A binder for this site on the DUF4365 domain-containing protein of Faecalibacterium prausnitzii faces a mixed chemical problem. Greasy side chains on the target's strands lie beside loops bearing both positive and negative charges, and covering the former risks cutting the latter off from water.

Target sequence: MARIYPHVVETKSKNCIRSRIDSFGEKGDYLYRELTERDYGIDGIVECFENGVPTGKIAFVQIKGTSKTIIPQKNKPVVSCVGISKSNLQYAKQNRIPVILLYVSLQDPCPIYYADLRKVAQRVRIKEDAETVTIHIPEDNCTTNDISGIIDMIYAYYL

Starting minibinder: MVTEEDLYARADEVLDRGISSWSDADLGFLFAVVIQANTGTPRALRLLRRLRRLAEQIPDPAERERLQAAIDLIERVARRARRRRAQ

Here is the predicted structure of the unmutated complex.
């Protein structure tokens, strides 16, 4: 129980996200399509349907996993997700398709913290010489099985 | 029920208006049609090629590259979705 290799954490996190999206809603409402090659940190694509018809409301998904419990800061109602690539954040900032960060803990109950990286990138100061950035996610942007908040975030992007 | 031909007609309408007129949902719709159409048919290939030609016309190199990369990602997704259905 001591150590979990990073690739195991990554695999388990991706499986968690796929399972939650695939099981949510009525059959065929939401599809998660995984990418085997990660461009700009994108792990997959969420596609939203209504009555079997594509809505055009899609989102690119970036998954960051941890084997640790995610603990909100005491001074602010946020959690910190470290190690987000600067170049991936810059891609999300200017992309016309929303990029949703899913920060998942493998500790029970396996919570998922979610953020719209385009909006986050507009508020984050990126140091010239840094390769990574820490993202702060509101603690209320959190779910375990009911991903309606993530779906609402996608839909809101296209309003 | 919406037919495949209806999806292509709607996609052509979006493409006809030109990139400057696209909402973000228009772009998402074009991507959804590419994924659903399976890039193995002549009609889907024509749609994809037209989309790529319009992306090439974007004057800002950074914006052009980002859209081209997104199109590449979508094409890979479409190919993978086809294989999963065949299994």
């Amino acid at each position: 129980m001591a150590r979990i290799y990073p690739h195991v954490v990554e695999t388990k996190s991706k499986n968690c996200i796929r399972s939650r999206i695939d099981s949510f809603g009525e059959k065929g409402d939401y599809l998660y399509r995984e990418l085997t090659e990660r461009d700009y940190g994108i792990d997959g694509i969420v596609e939203c349907f209504e009555n079997g018809v594509p809505t055009g409301k899609i989102a690119f998904v970036q998954i960051k996993g941890t084997s640790k419990t995610i603990i909100p800061q005491k001074n602010k109602p946020v959690v910190s997700c470290v190690g987000i690539s600067k170049s991936n954040l810059q891609y999300a900032k200017q992309n016309r398709i929303p990029v949703i960060l899913l920060y998942v803990s493998l500790q029970d109950p396996c919570p998922i913290y979610y953020a719209d990286l385009r909006k986050v990138a507009q508020r984050v100061r990126i140091k010239e010489d840094a390769e990574t950035v820490t993202i702060h996610i509101p603690e209320d942007n959190c779910t375990t099985n009911d991903i309606s908040g993530i779906i609402d975030m996608i839909y809101a992007y296209y309003l | 029920m919406v037919t495949e031909e209806d999806l292509y007609a709607r996609a052509d309408e979006v493409l006809d208006r030109g990139i400057s007129s696209w909402s973000d949902a228009d772009l998402g719709f074009l991507f959804a049609v590419v994924i659903q159409a399976n890039t193995g048919t002549p009609r889907a290939l024509r749609l994809l090629r037209r989309l790529r030609r319009l992306a090439e016309q974007i004057p800002d190199p950074a914006e052009r590259e980002r859209l081209q990369a997104a199109i590449d990602l979508i094409e890979r997704v479409a190919r993978r979705a086809r294989r999963r259905r065949a299994q």

The structures and the direction of every binding change come from computation, and no measurement has confirmed them. Mutations are always in the binder, and the residues they contact are the target's. Each mutant is built on and compared with the baseline, the best design so far.

In the binder's helix 2, L27 rests on R96 and I97, G28 grazes G56, I58 and I97, and A32 lies against P54. In helix 4, R76 forms a salt bridge with D39. Is L27N+G28M+A32N+R76H predicted to be a stronger binder? No, a far weaker one, with no reliable placement on the target. Lost hydrophobic contact, crowding or the loss of charge could each contribute.

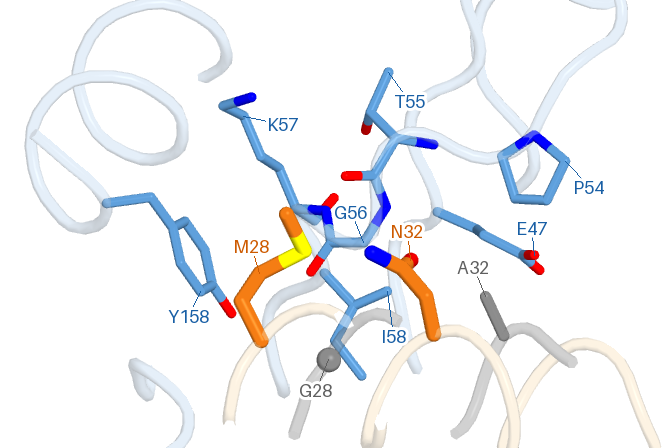
G28M and A32N laid onto the earlier pose near P54, G56 and I58, with old side chains gray, new ones orange and target residues blue. Only one of the repeated predictions is pictured each time, with dashes for its possible hydrogen bonds; the text counts only contacts that most of the models share.

The binder's loop residue W22 has no lasting contact with the target. Does W22L weaken predicted binding? Yes, greatly, and the model finds no dependable pose. The contacts do not explain this.

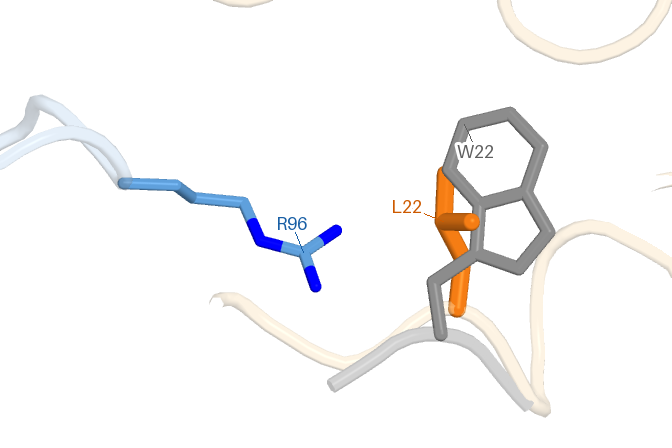
W22L with target R96.

R80, in the binder's helix 4, only brushes E34 and T36. True or false: R80H and the baseline are predicted to bind about equally? True. Histidine brushes the same residues, suggesting that arginine contributes little here.

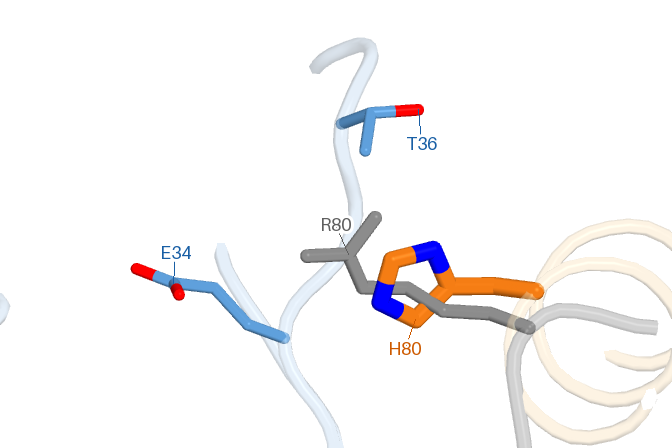
R80H with target E34 and T36.

Binder D12, in helix 1, has no steady partner, and A81, in helix 4, just reaches R33. G28 lies near G56, I58 and I97, and A32 on P54. With D12N+G28D+A32D+A81V, would predicted binding strengthen? No, it would weaken, and the pose changes. N12 still lacks a partner, D28 meets P54 and T55, and V81 meets T36 and E37. D32 pairs with R33 but sits near the like-charged E47. Repulsion or crowding may be responsible, though no mutation is isolated here.

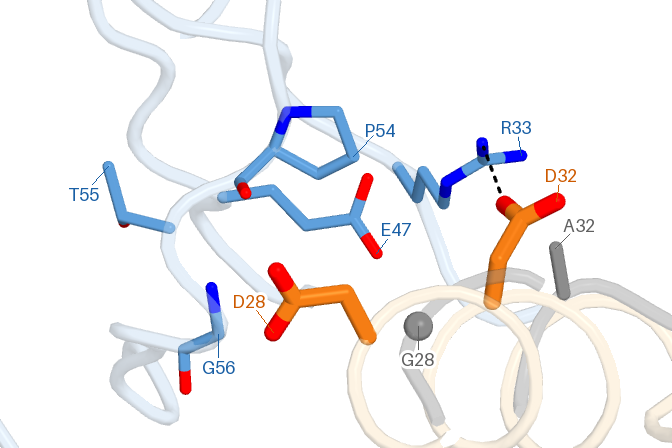
G28D and A32D near R33, E47 and P54, with the old binder laid onto the new pose.

Binder L27 nestles against R96 and I97. Is L27F expected to bind more strongly? No, more weakly, without a trustworthy pose. The rigid ring may not fit where leucine does.

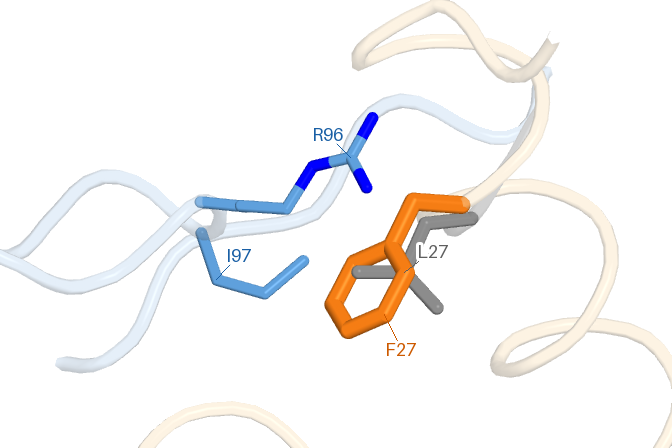
L27F with target R96 and I97.

A25, in the binder's helix 2, skims G56 and Y158. Does A25P make a weaker binder in the model? Yes. Proline leans on Y158 and binder I74 gains F60, so the contacts offer little explanation. Proline's constrained backbone may disturb the helix.

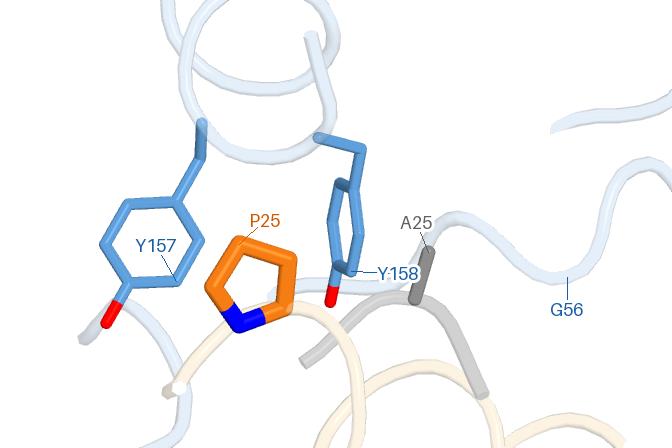
A25P with target G56, Y157 and Y158.

I35, also in helix 2, lies against R33. True or false: I35L leaves computed binding about the same? False; it binds better and becomes the baseline. Leucine contacts R33 and E47, its backbone hydrogen-bonds to R33, and binder I74 gains F60. Moving the side-chain branch away from the backbone probably improves the fit.

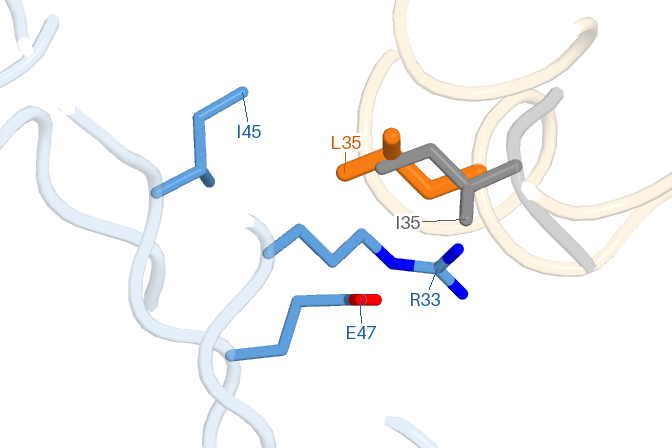
I35L with target R33, I45 and E47.

Binder L35 now touches R33 and E47. Would L35M strengthen predicted binding? No, it would stay about the same, so leucine remains. Methionine keeps those contacts and adds I45, while binder V77 loses I45 and R80 loses T36. These changes may cancel out.

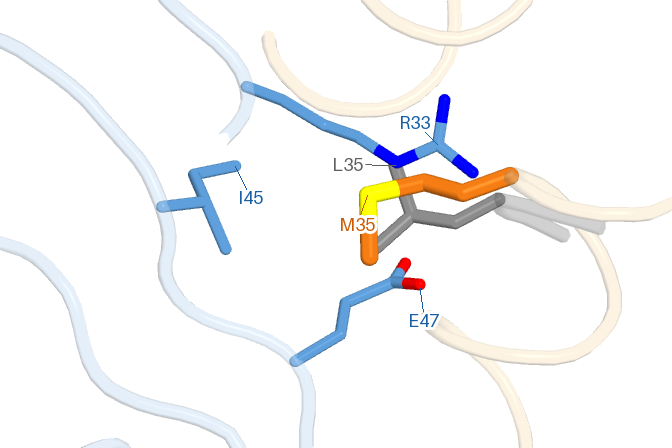
L35M with target R33, I45 and E47.

In helix 2, binder D24 forms a salt bridge with R96 and a hydrogen bond with Y157, while A25 grazes Y158. Loop residue Q36 hydrogen-bonds to E47 and touches F49, and R76 pairs with D39. Is D24Q+A25Y+Q36W+R76K a stronger binder by prediction? No, a weaker one. Q24 bonds to the Y157 backbone, Y25 meets Y158, W36 covers F49 and P54, and K76 keeps the salt bridge. Although binder E63 now pairs with R96, that arginine loses D24 and its bonds to the binder's W22 and S23 backbone. This is a plausible cost, but the mutations cannot be judged separately.

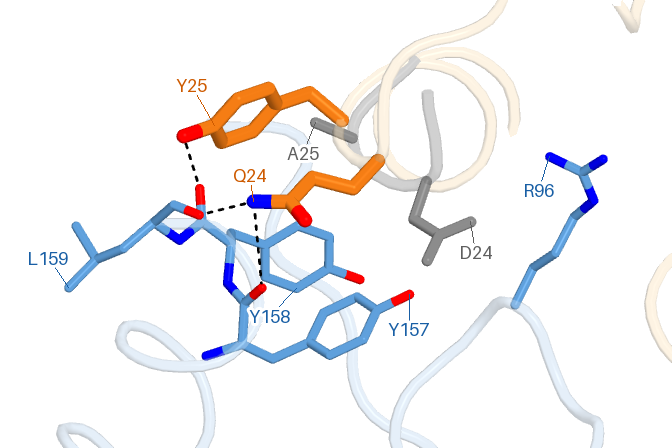
D24Q and A25Y with target R96, Y157 and Y158.

F31, in the binder's helix 2, sits on I58 and I97. Does F31M weaken modelled binding? Yes. Methionine keeps only I58, suggesting that a slim chain cannot span both isoleucines as the ring does.

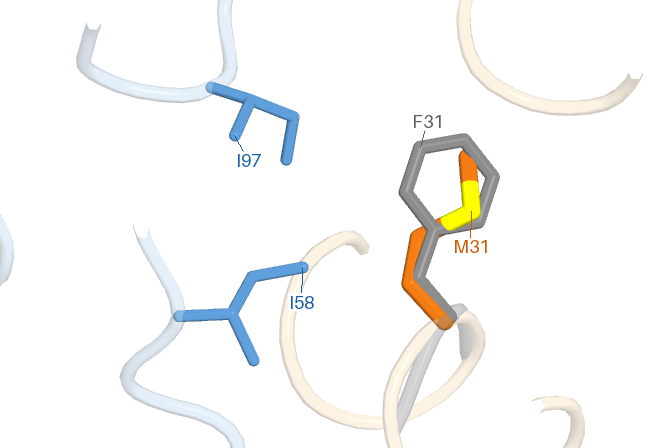
F31M with target I58 and I97.

Tryptophan offers a larger ring for the same spot on I58 and I97. True or false: F31W is predicted to match the baseline? False; it binds worse. It keeps both isoleucines and reaches Y158, and binder I74 gains I58. However, binder V2 loses V53, and the S23 backbone and D24 lose hydrogen bonds to R96 and Y157, respectively. The extra bulk probably displaces its neighbors.

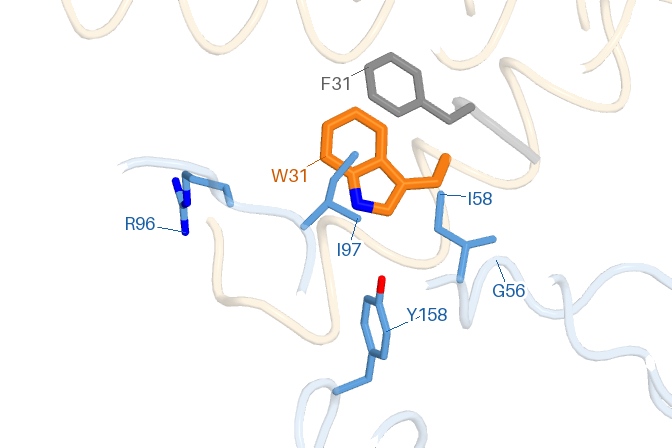
F31W with target I58, I97 and Y158.

Binder G28 lies close to G56, I58 and I97. With G28D alone, would computed binding get stronger? No, it would become far weaker. Aspartate presses on P54 and T55, and the pose shifts. Despite gains elsewhere, binder V2, L7 and W22 lose their holds on V53, P54 and R96, respectively. There seems to be little room here for a side chain, especially a charged one.

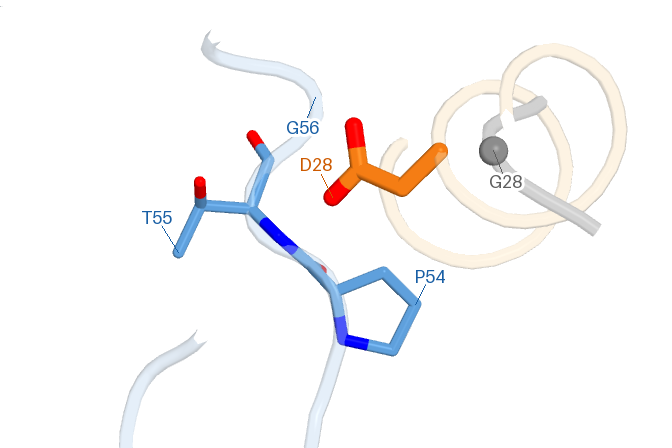
G28D near P54, T55 and G56, with the old binder laid onto the new pose.

In this baseline, binder R80 hydrogen-bonds to the E34 backbone and touches T36. Is R80K predicted to bind more strongly? No, about as well, and it is not kept. Lysine retains only T36, so the hydrogen bond appears dispensable.

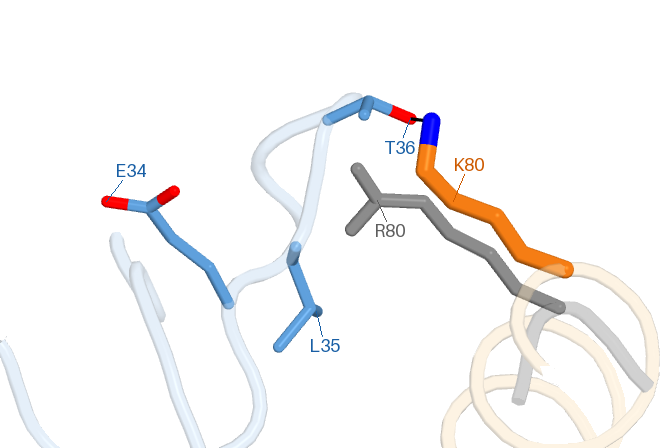
R80K with target E34, L35 and T36.

Binder A32 now makes only glancing contact with E47, P54, G56 and I58. Does A32S weaken predicted binding? No, it strengthens it, giving a new baseline. Serine hydrogen-bonds to E47 and rests on P54, while binder A25 gains Y158 and F29 gains P54. Binder Q36 gives up its own bond to E47, and R66 and R80 also lose hydrogen bonds. A small, neutral donor probably suits this tight spot beside an acid.

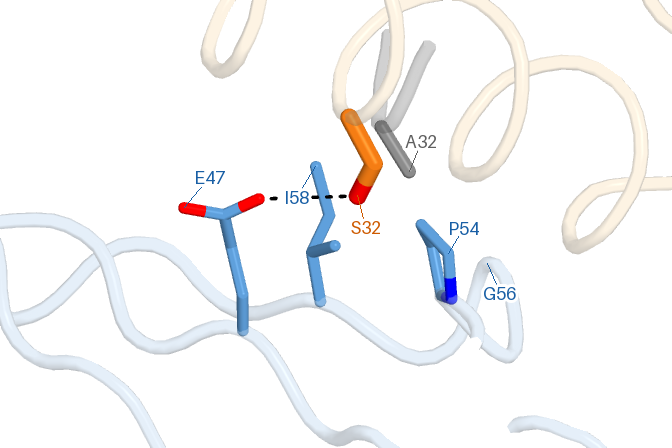
A32S with target E47, P54, G56 and I58.

The binder's W22 backbone now bonds to R96, and A25 rests on Y158. In helix 4, E65 has no steady partner and A70 skims Y91. True or false: W22L+A25L+E65R+A70S is expected to bind about as well as the baseline? False; it binds better and becomes the baseline. L22 keeps the backbone bond, L25 spreads over G56, K57 and Y158, R65 brushes Q94, and S70 hydrogen-bonds to N95 and the R96 backbone. The added packing and hydrogen bonds may explain the gain, but no single mutation can be credited. W22L, so costly alone in the starting design, is tolerated in this setting.

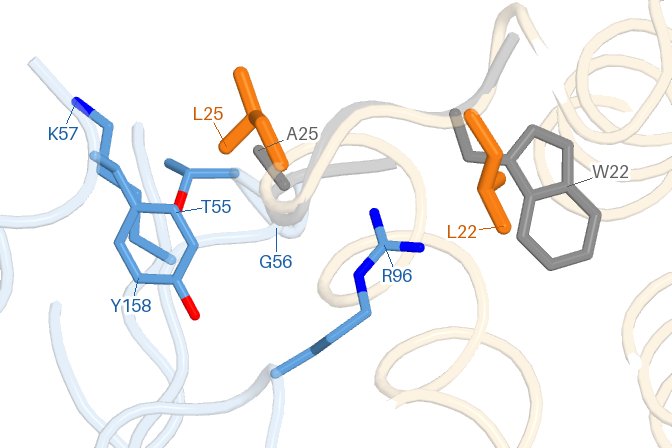
A25L and W22L with target G56, K57, R96 and Y158.

Binder R66, in helix 4, lies against Q94 and the like-charged R96. Would R66A strengthen modelled binding? No, it would stay about the same, so arginine remains. Alanine touches Y91 and Q94, and binder D24 gains a salt bridge with R118, but L67 loses R96 and S32 loses P54. Relief from repulsion may be offset by lost packing.

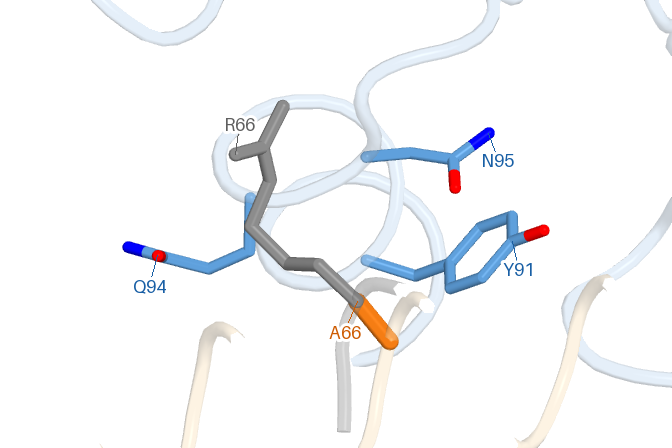
R66A near Y91, Q94 and N95, with the old binder laid onto the new pose.

Binder D24 still pairs with R96 and hydrogen-bonds to Y157. Is D24Y a stronger binder in the prediction? No, a far weaker one. Tyrosine lies on R96 and Y158 but makes neither polar bond. Binder E63 pairs with R96 instead, while L22, R66 and L67 lose contact with it. As the mutant containing D24Q also suggests, a compact acid here probably holds R96 in place.

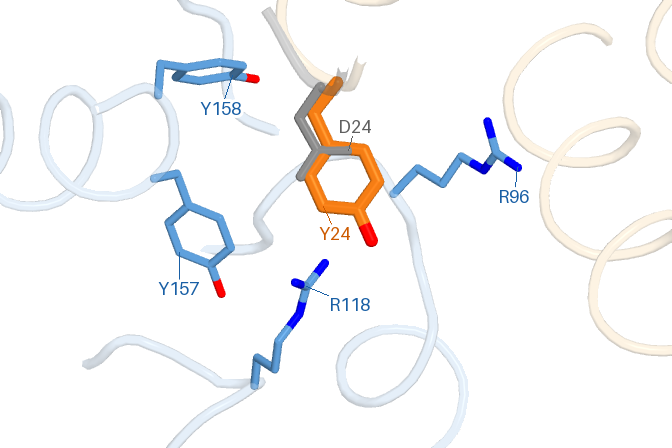
D24Y with target R96, R118, Y157 and Y158.

The best design overall carries W22L+A25L+A32S+I35L+E65R+A70S. It has a confidently modelled interface and is predicted to bind far better than the start.

Final sequence: MVTEEDLYARADEVLDRGISSLSDLDLGFLFSVVLQANTGTPRALRLLRRLRRLAEQIPDPAERRRLQASIDLIERVARRARRRRAQ

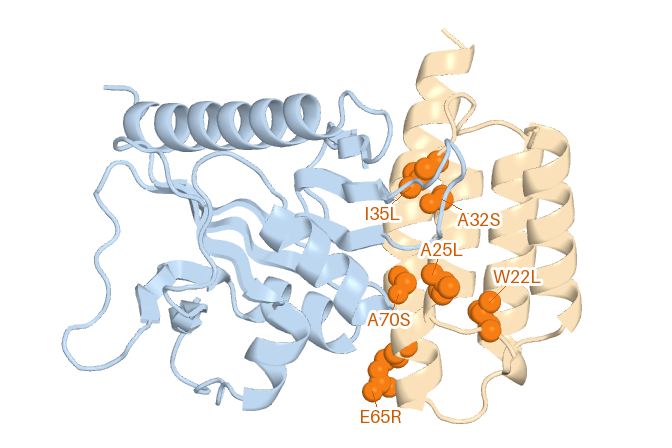
The final complex, with the target pale blue, the binder pale orange and side chains that differ from the start as orange spheres.

For this target, the predictions favor a closely fitted binder helix 2: aspartate at 24 for R96 and Y157, leucine at 27 against R96 and I97, glycine at 28, phenylalanine at 31 across I58 and I97, serine at 32 for E47, and leucine or methionine at 35 against R33 and E47. Binder L25 and S70 are favored as part of a combination. In helix 4, L73 and I74 cover the target's F60 and R76 pairs with D39, though none is tested alone, while positions 66 and 80 tolerate the substitutions tried.

The predictions argue against removing the acid at binder position 24, or placing proline at 25, phenylalanine at 27, aspartate at 28, or methionine or tryptophan at 31. They also advise caution at 22, where the effect of leucine appears to depend on the rest of the binder.